# A minibinder against the cell wall hydrolase CwlJ

The binder covered a patch of the bacterial cell wall hydrolase CwlJ formed by a short helix, an arginine-bearing loop and parts of neighboring helices.

Target sequence: MAVIRTTSRDIDLLARLMRAEAEGEGDLGMLMAGNVMVNRVRVGCLDFADINTVERMVFQSPGGFEATQKGYFYQRAREKERRLAQRIVNGERTHPAEFSLWFFRPDGPCPEQWYGQWNSGRYKAHCFFNPTSADCPEVYGVF

Starting binder, a 77-residue minibinder: MSRRRRRRLTRKERKELAEKILNDYELADEYEENGDDEEYEKIDAEYAKDVLKYLKDIPEEYKGKDPDYDELMKRLR

Structure prediction before any mutation:
């Protein structure tokens, strides 16, 4: 059962964003990016208090994804990316993204903290960052 | 010149390309629904090329000032 409400358009948006953010990191990398994206829709905390739909998450400004300003995001999703998006919508979680709300590619090793968010780990080029449980207990809750 | 690709699209060219992109997107949907895989692959590749050409060549200041750009972005989101 889906852990967030989605339409077929929402699956398409997630698939395109996961591809744009992480296709160079393979399927698992795209799943981790998708994990963060679903977390943002669910948590209702911090910068994501009003981010309660896939559409709001994808097009959030400020604080969203630069990919939505580039042509690659507007290419059609492939069946693989849509299947990965459905897996994430169904609640699949993957370390180190399991409780993360942010990820990025640093120039070098992952910083231990980023604006008070704690590094949960690295997968290939991406470092992932979790809020503290005091700031966002919701991300650590059960789906 | 073997490596020329820097000229900017005219307004007429942008209008024509935006119309083509939207038409090809609709055709891609039809071919995908009908299981016409060979035609789908052809039209999807053409669509992808044209989207990159269109968005790569559009300056940011066209937002809100070029109705063909605004309509295309509304339709593709």
């Amino acid at each position: 059962m889906a852990v967030i409400r989605t339409t077929s358009r929402d699956i398409d948006l997630l698939a395109r964003l996961m591809r744009a953010e992480a296709e160079g990191e393979g399927d698992l990398g795209m799943l981790m990016a998708g994990n963060v994206m679903v977390n943002r829709v669910r948590v209702g905390c911090l910068d994501f208090a009003d981010i309660n739909t896939v559409e709001r998450m994808v097009f959030q400004s400020p604080g969203g994804f630069e990919a939505t300003q580039k042509g690659y995001f507007y290419q059609r999703a492939r069946e693989k990316e849509r299947r990965l998006a459905q897996r994430i919508v169904n609640g699949e979680r993957t370390h180190p993204a399991e409780f993360s709300l942010w990820f990025f590619r640093p120039d070098g090793p992952c910083p231990e903290q980023w604006y008070g968010q704690w590094n949960s780990g690295r997968y290939k080029a991406h470092c992932f960052f979790n809020p503290t449980s005091a700031d966002c207990p919701e991300v650590y809750g059960v789906f | 010149m073997s490596r020329r690709r820097r000229r900017r699209l005219t307004r007429k060219e942008r209008k024509e390309l935006a119309e083509k992109i939207l038409n090809d997107y609709e055709l891609a949907d039809e071919y995908e629904e009908n299981g016409d895989d060979e035609e789908y692959e052809k039209i999807d590749a053409e669509y992808a090329k044209d989207v990159l050409k269109y968005l790569k060549d559009i300056p940011e200041e066209y937002k809100g000032k070029d109705p063909d750009y605004d309509e295309l972005m509304k339709r593709l989101r």

Initially, binder Y25, A28, D29, E32 and Y40 surrounded target R76. The binder's second helix lay across target G71, Y74 and Q75, while its C-terminal end reached target Y74, R9, R16 and F59.

All structures and binding outcomes here were computed, and none was tested experimentally. Each step mutated the binder and was compared with the baseline, the best design up to that point.

## The second helix and its neighbors

Step 1 combined D29E, D44N and L52D, and the variant was predicted to bind far less strongly than the baseline. In the first helix, E29 lost the aspartate's salt bridge to target R76, which binder A28, Y40 and Y47 also released. In the second, N44 gained a backbone hydrogen bond to target Q75, but D52 only grazed target G71, where leucine had rested.

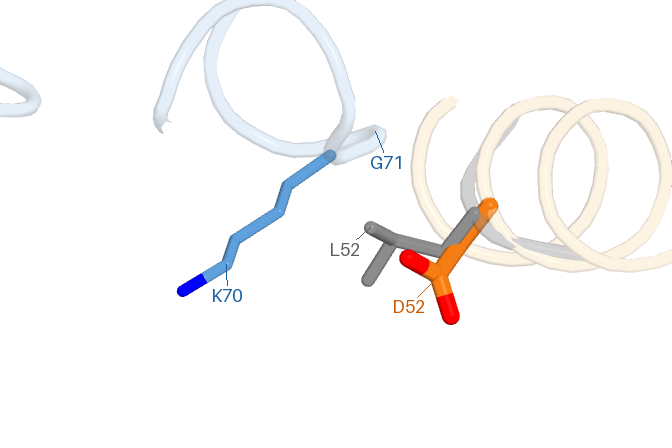
L52D near target K70 and G71, with the old binder overlaid on the new pose, the old side chain gray, the new one orange and target residues blue. Dashes in these pictures mark polar contacts in a single prediction; the description keeps to bonds found in a majority of the models.

With Y40D and A48V engineered in at step 2, the target was expected to find the binder a far looser partner. No reliable binding arrangement emerged. Y40 had hydrogen-bonded to target R76 and A48 had sat against target Q75, so either shortening the first or enlarging the second could have been responsible.

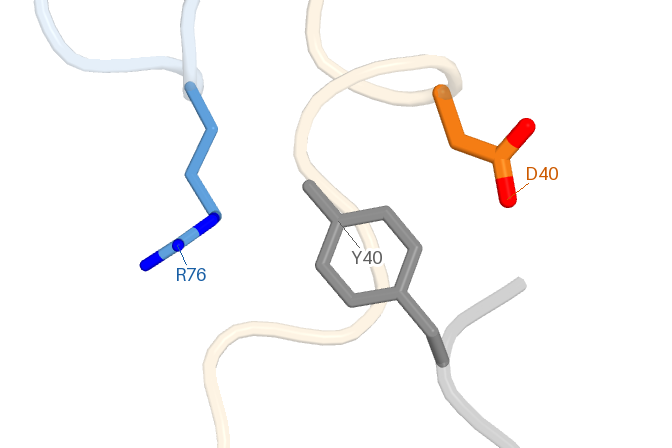
Y40D beside target R76, with the variant overlaid on the earlier pose.

Introducing E26D and L52D at step 3 raised predicted binding, and both entered the baseline. Position 26, in the first helix, had no lasting target contact before or after. This time D52 hydrogen-bonded to the backbone of target G71, which a leucine side chain cannot do, and binder D44 bonded to target Q75. These gains may have outweighed lost contacts with target R76 and R82.

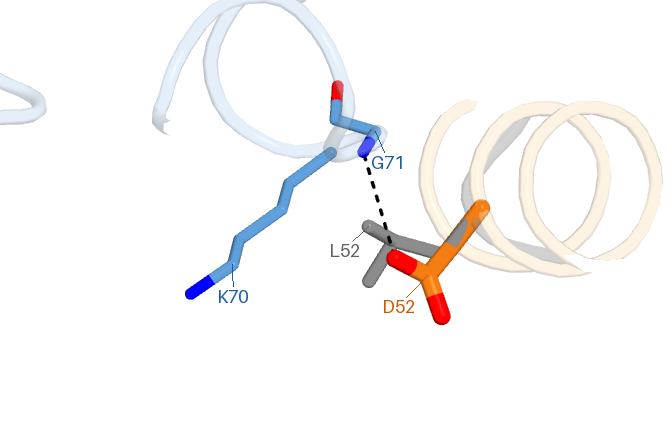
L52D by target K70 and G71, with the old binder overlaid on the new pose.

In step 4, D29E and D44N made the modelled binder far looser, and were dropped. E29 only leaned on target R76, without the salt bridge, while N44 kept its backbone hydrogen bond to target Q75 but lost the side-chain one. New bonds from binder Y25, E32 and Y40 apparently did not compensate.

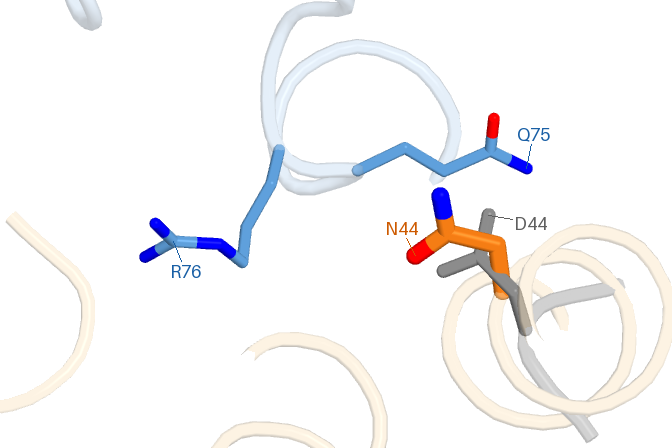
D44N with target Q75 and R76.

Step 5 paired D44N with Y47I, and this variant was predicted to bind more strongly, becoming the baseline. N44 lay against target Q75 and hydrogen-bonded to the backbone of target R76. The smaller I47 gave up the tyrosine's bond to the backbone of target Y74, but binder Y25 took over that role, and binder Y40 bonded to the backbone of target A77. Removing the ring may have let the helices settle differently against the loop.

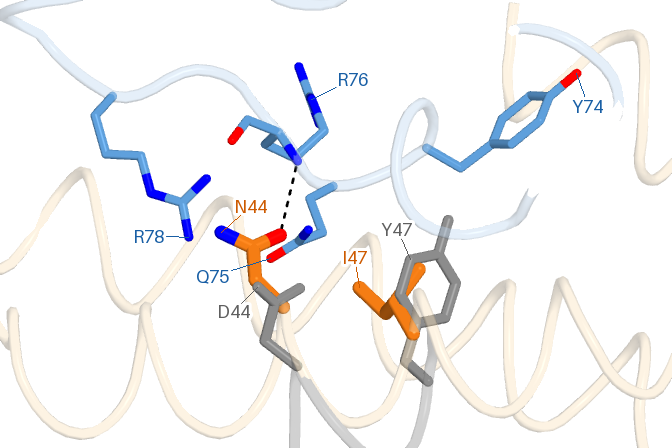
D44N and Y47I beside target Y74, Q75, R76 and R78.

Given N44D and A48F in step 6, the binder was predicted to be a far looser partner, and could no longer be placed with confidence. Both positions had contacted target Q75. Aspartate had been accommodated at 44 in earlier baselines, so crowding by phenylalanine was a plausible cause, though it was not isolated.

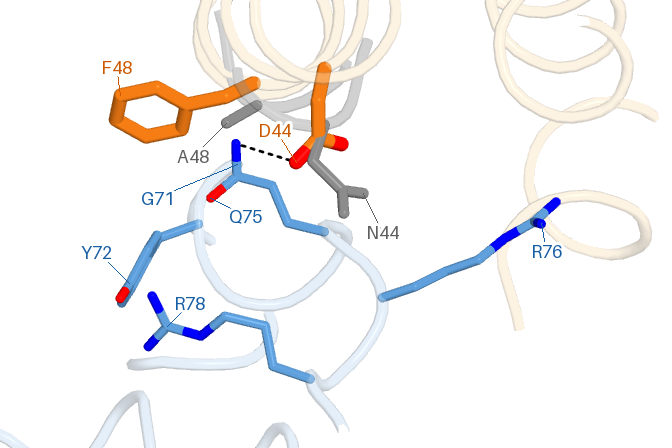
N44D and A48F near target G71, Y72, Q75, R76 and R78.

## The charged edge and the C-terminal end

Introducing D29Q, E41V and D52F at step 7 sharply lowered predicted binding and left the complex poorly defined. The original carboxylates had formed salt bridges to target R76 and R78 and the hydrogen bond to target G71, respectively. None of the replacements carried a charge, and phenylalanine added bulk close to the target's backbone.

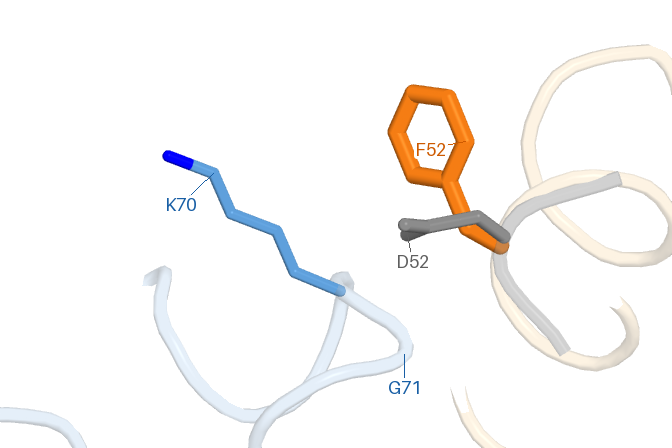
D52F near target K70 and G71, with the variant overlaid on the earlier pose.

At step 8, E41R and R77Y made the binder far looser in the prediction. Reversing the charge at 41, in the second helix, removed the salt bridge to target R78. The terminal Y77 kept the arginine's contacts with target R9 and F59 and added target L13 and E55, so the charge reversal seemed the likelier culprit.

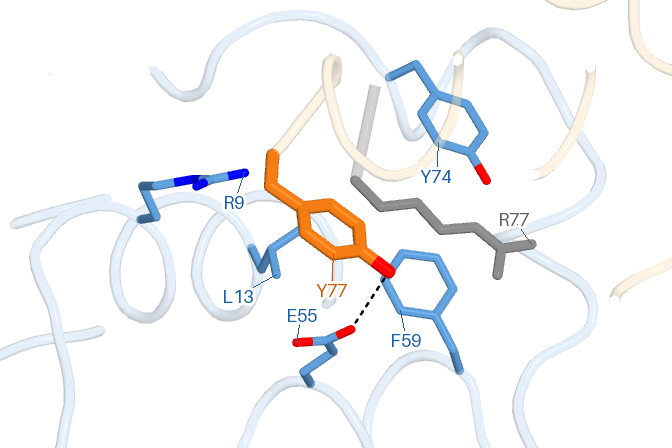
R77Y among target R9, L13, E55, F59 and Y74.

The step 9 variant, Y25F with N44D, was predicted to bind much less strongly, and its placement was uncertain. Phenylalanine lacked the hydroxyl that Y25 had offered to the backbone of target Y74. Aspartate, unlike asparagine, could not donate a side-chain hydrogen bond to the target loop. Either loss might have mattered.

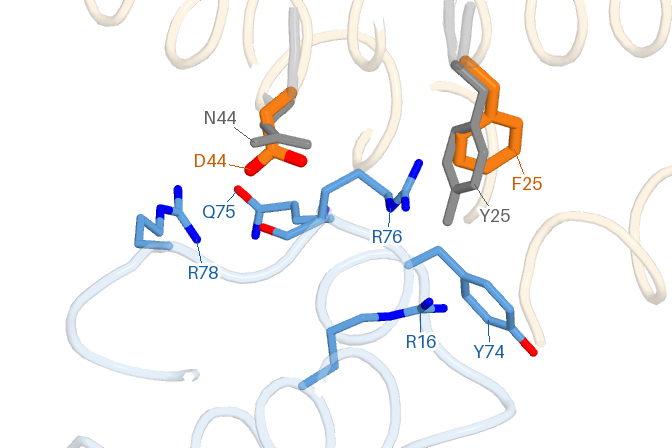
Y25F and N44D near target R16, Y74, Q75, R76 and R78, with the variant overlaid on the earlier pose.

With L55Y and R77I in step 10, the target was expected to find a much looser partner, and no dependable pose was found. L55, in the second helix, had rested on target Q69, and binder R77 had reached target R9 and F59. A bulky ring at 55 or a short, branched residue at 77 may have fitted poorly.

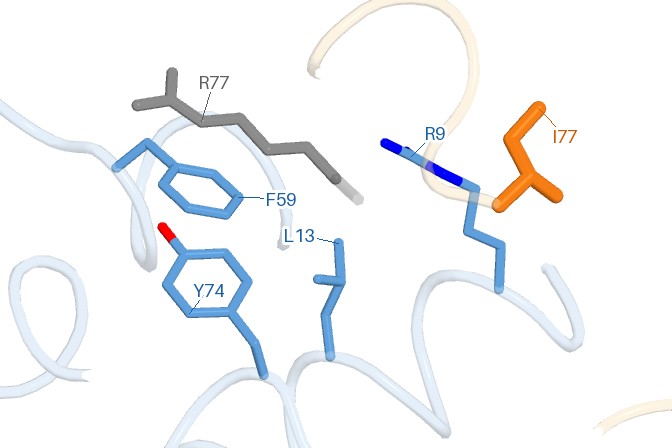
R77I near target R9, L13, F59 and Y74, with the variant overlaid on the earlier pose.

Introducing D29N, E41V and A45E at step 11 lowered predicted binding, though less steeply. N29 kept a hydrogen bond to target R76 in place of the salt bridge, and V41 merely brushed target R78. E45, one helical turn along, stayed at the margin of target Q75 and R78 and did not replace the lost charge pair.

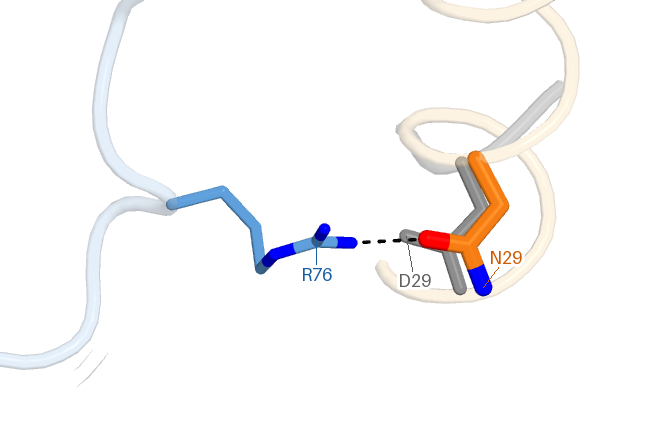
D29N beside target R76.

## Around the target's tyrosine and loop

In step 12, Y25I and Y40L made the modelled binder much looser. Both tyrosines had lain against target R76 while hydrogen-bonding to the target's backbone, at Y74 and A77. I25 hardly reached the arginine, L40 had no lasting contact, and binder N44 lost its bond to the loop. The shorter, nonpolar side chains probably could not supply the same reach or bonding.

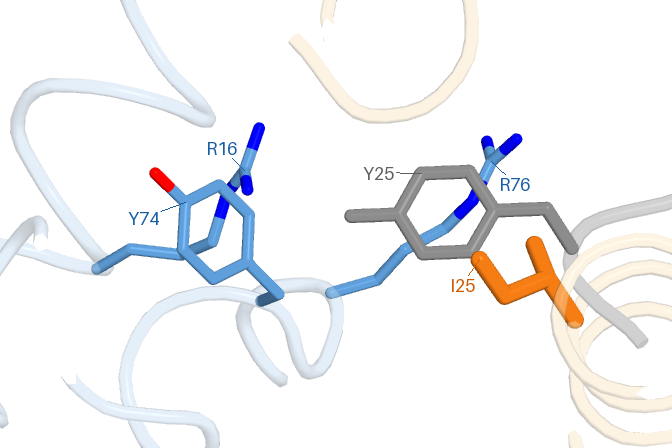
Y25I near target R16, Y74 and R76.

Step 13's variant, V51I with M73E, was predicted to bind far less strongly. I51 covered target G71 and Y74 as valine had. In the third helix, E73 lost the methionine's faint contact with target Y74, and binder L76 lost its backbone bond to target R16. These modest changes did not readily explain so large a drop.

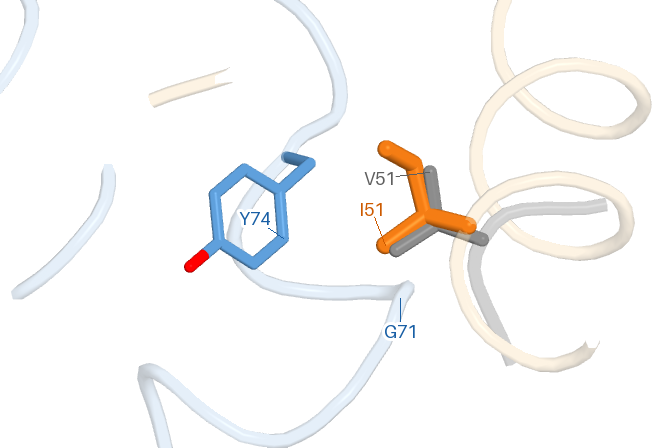
V51I against target G71 and Y74.

With E41R, N44L and K74F at step 14, the binder was predicted to be a far looser partner, with no trustworthy pose. R41 would have faced target R78 with a like charge, and leucine could not reproduce the N44 side chain's hydrogen bonding. Binder K74, in the third helix, had only skimmed target R9.

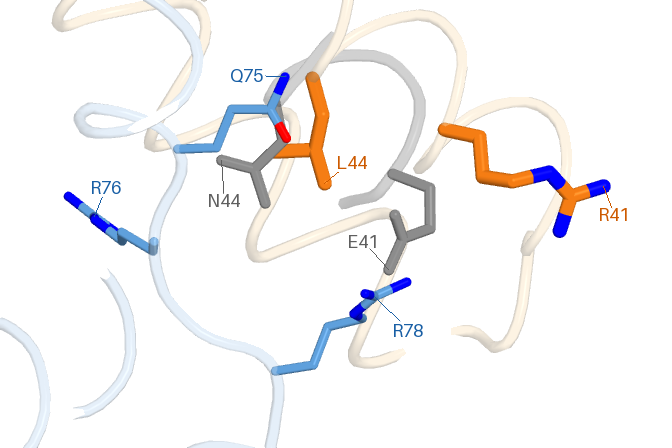
E41R and N44L beside target Q75, R76 and R78.

Introducing D29E, Y62E and L76I at step 15 raised predicted binding, and all three were carried forward. E29 again lost the salt bridge, but binder E32 now formed one with target R76. Binder I76 kept the leucine's contacts with target Y74 and R16, and binder L55 regained target Y74. Loop position 62 stayed clear of the target. No single cause stood out, but D29E was evidently tolerable in this setting.

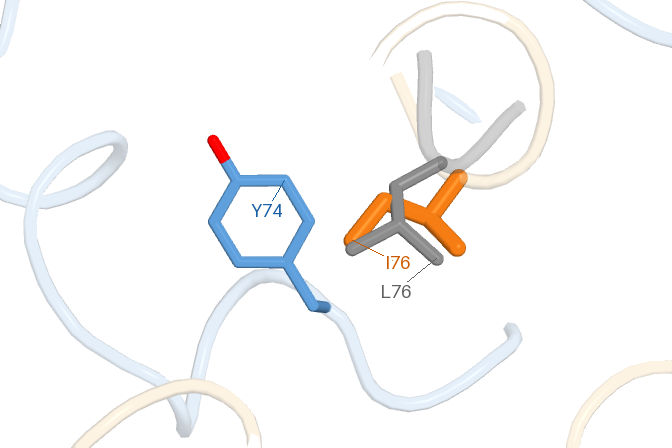
L76I against target Y74.

At step 16, L55I and K63Q made the modelled binder tighter, and both joined the baseline. I55 kept the leucine's contacts with target Q69 and Y74. In the binder's loop, Q63 hydrogen-bonded to target Q69, which lysine had scarcely reached. Binder A48 and M73 closed on target G71 and Y74, while E29, E32 and Y40 lost contacts with target R76. A snugger fit along the target's helix may have outweighed those losses.

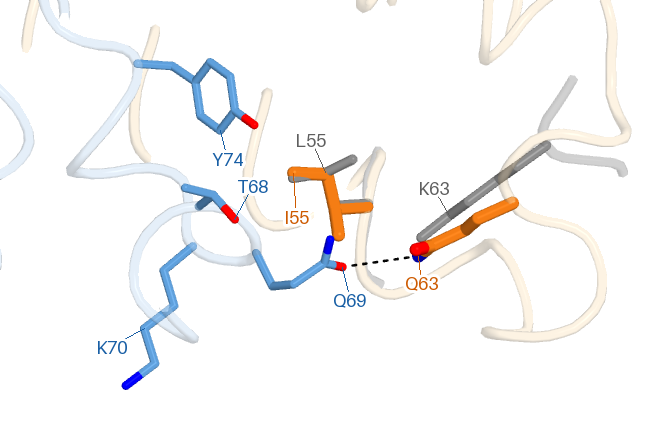
L55I and K63Q near target T68, Q69, K70 and Y74.

Step 17 combined N44K, V51L and R77T, and the variant was predicted to bind far less strongly, without a well-defined pose. Lysine brought positive charge toward the arginine-bearing loop where N44 had held target Q75. Leucine enlarged the residue over target G71 and Y74, and threonine shortened the one touching target F59. Their effects could not be separated.

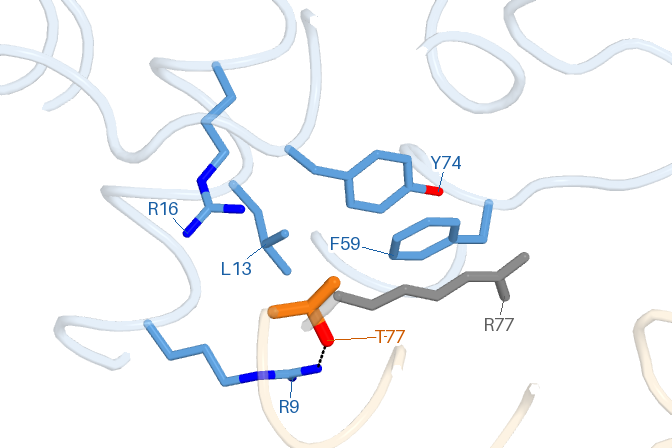
R77T near target R9, L13, R16, F59 and Y74.

## The resulting interface

The best design came from step 16 and carried E26D, D29E, D44N, Y47I, L52D, L55I, Y62E, K63Q and L76I. It had a confidently modelled interface and was predicted to bind far more strongly than the starting binder.

Final sequence: MSRRRRRRLTRKERKELAEKILNDYDLAEEYEENGDDEEYEKINAEIAKDVDKYIKDIPEEEQGKDPDYDELMKRIR

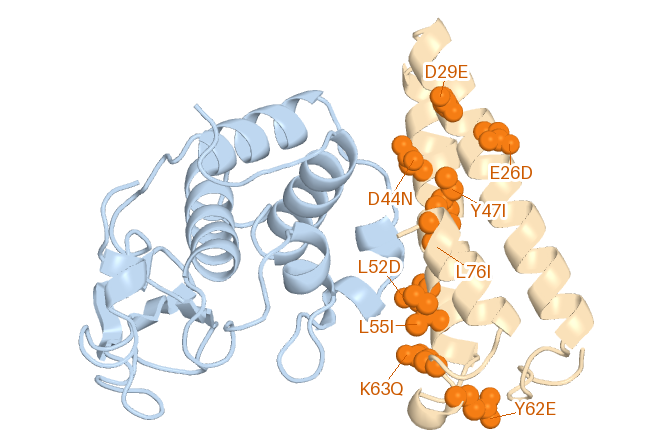
The final complex, with the target pale blue, the binder pale orange and side chains that differ from the start as orange spheres.

## What the predictions favored

Because mutations always came in groups, these preferences were inferred. The predictions favored a close-fitting nonpolar face over target G71 and Y74, made of binder A48, V51, I55, M73 and I76. Around it, they favored hydrogen-bonding side chains: binder Y25 to the backbone of target Y74, D52 to the backbone of target G71, and Q63 to target Q69. Binder N44 held target Q75, and binder R77 reached target R16 and F59.

At the loop, the predictions favored an acidic residue at binder position 41, opposite target R78, whereas salt bridges to target R76 proved dispensable. Changes to avoid, judging by the variants that carried them, were larger side chains at binder positions 48 and 51, aromatic rings at 52 and 55, positive charge at 41 and 44, and loss of the tyrosines at 25 and 40. D29E, D44N and L52D each appeared in both gains and losses, so their value seemed to depend on the surrounding residues.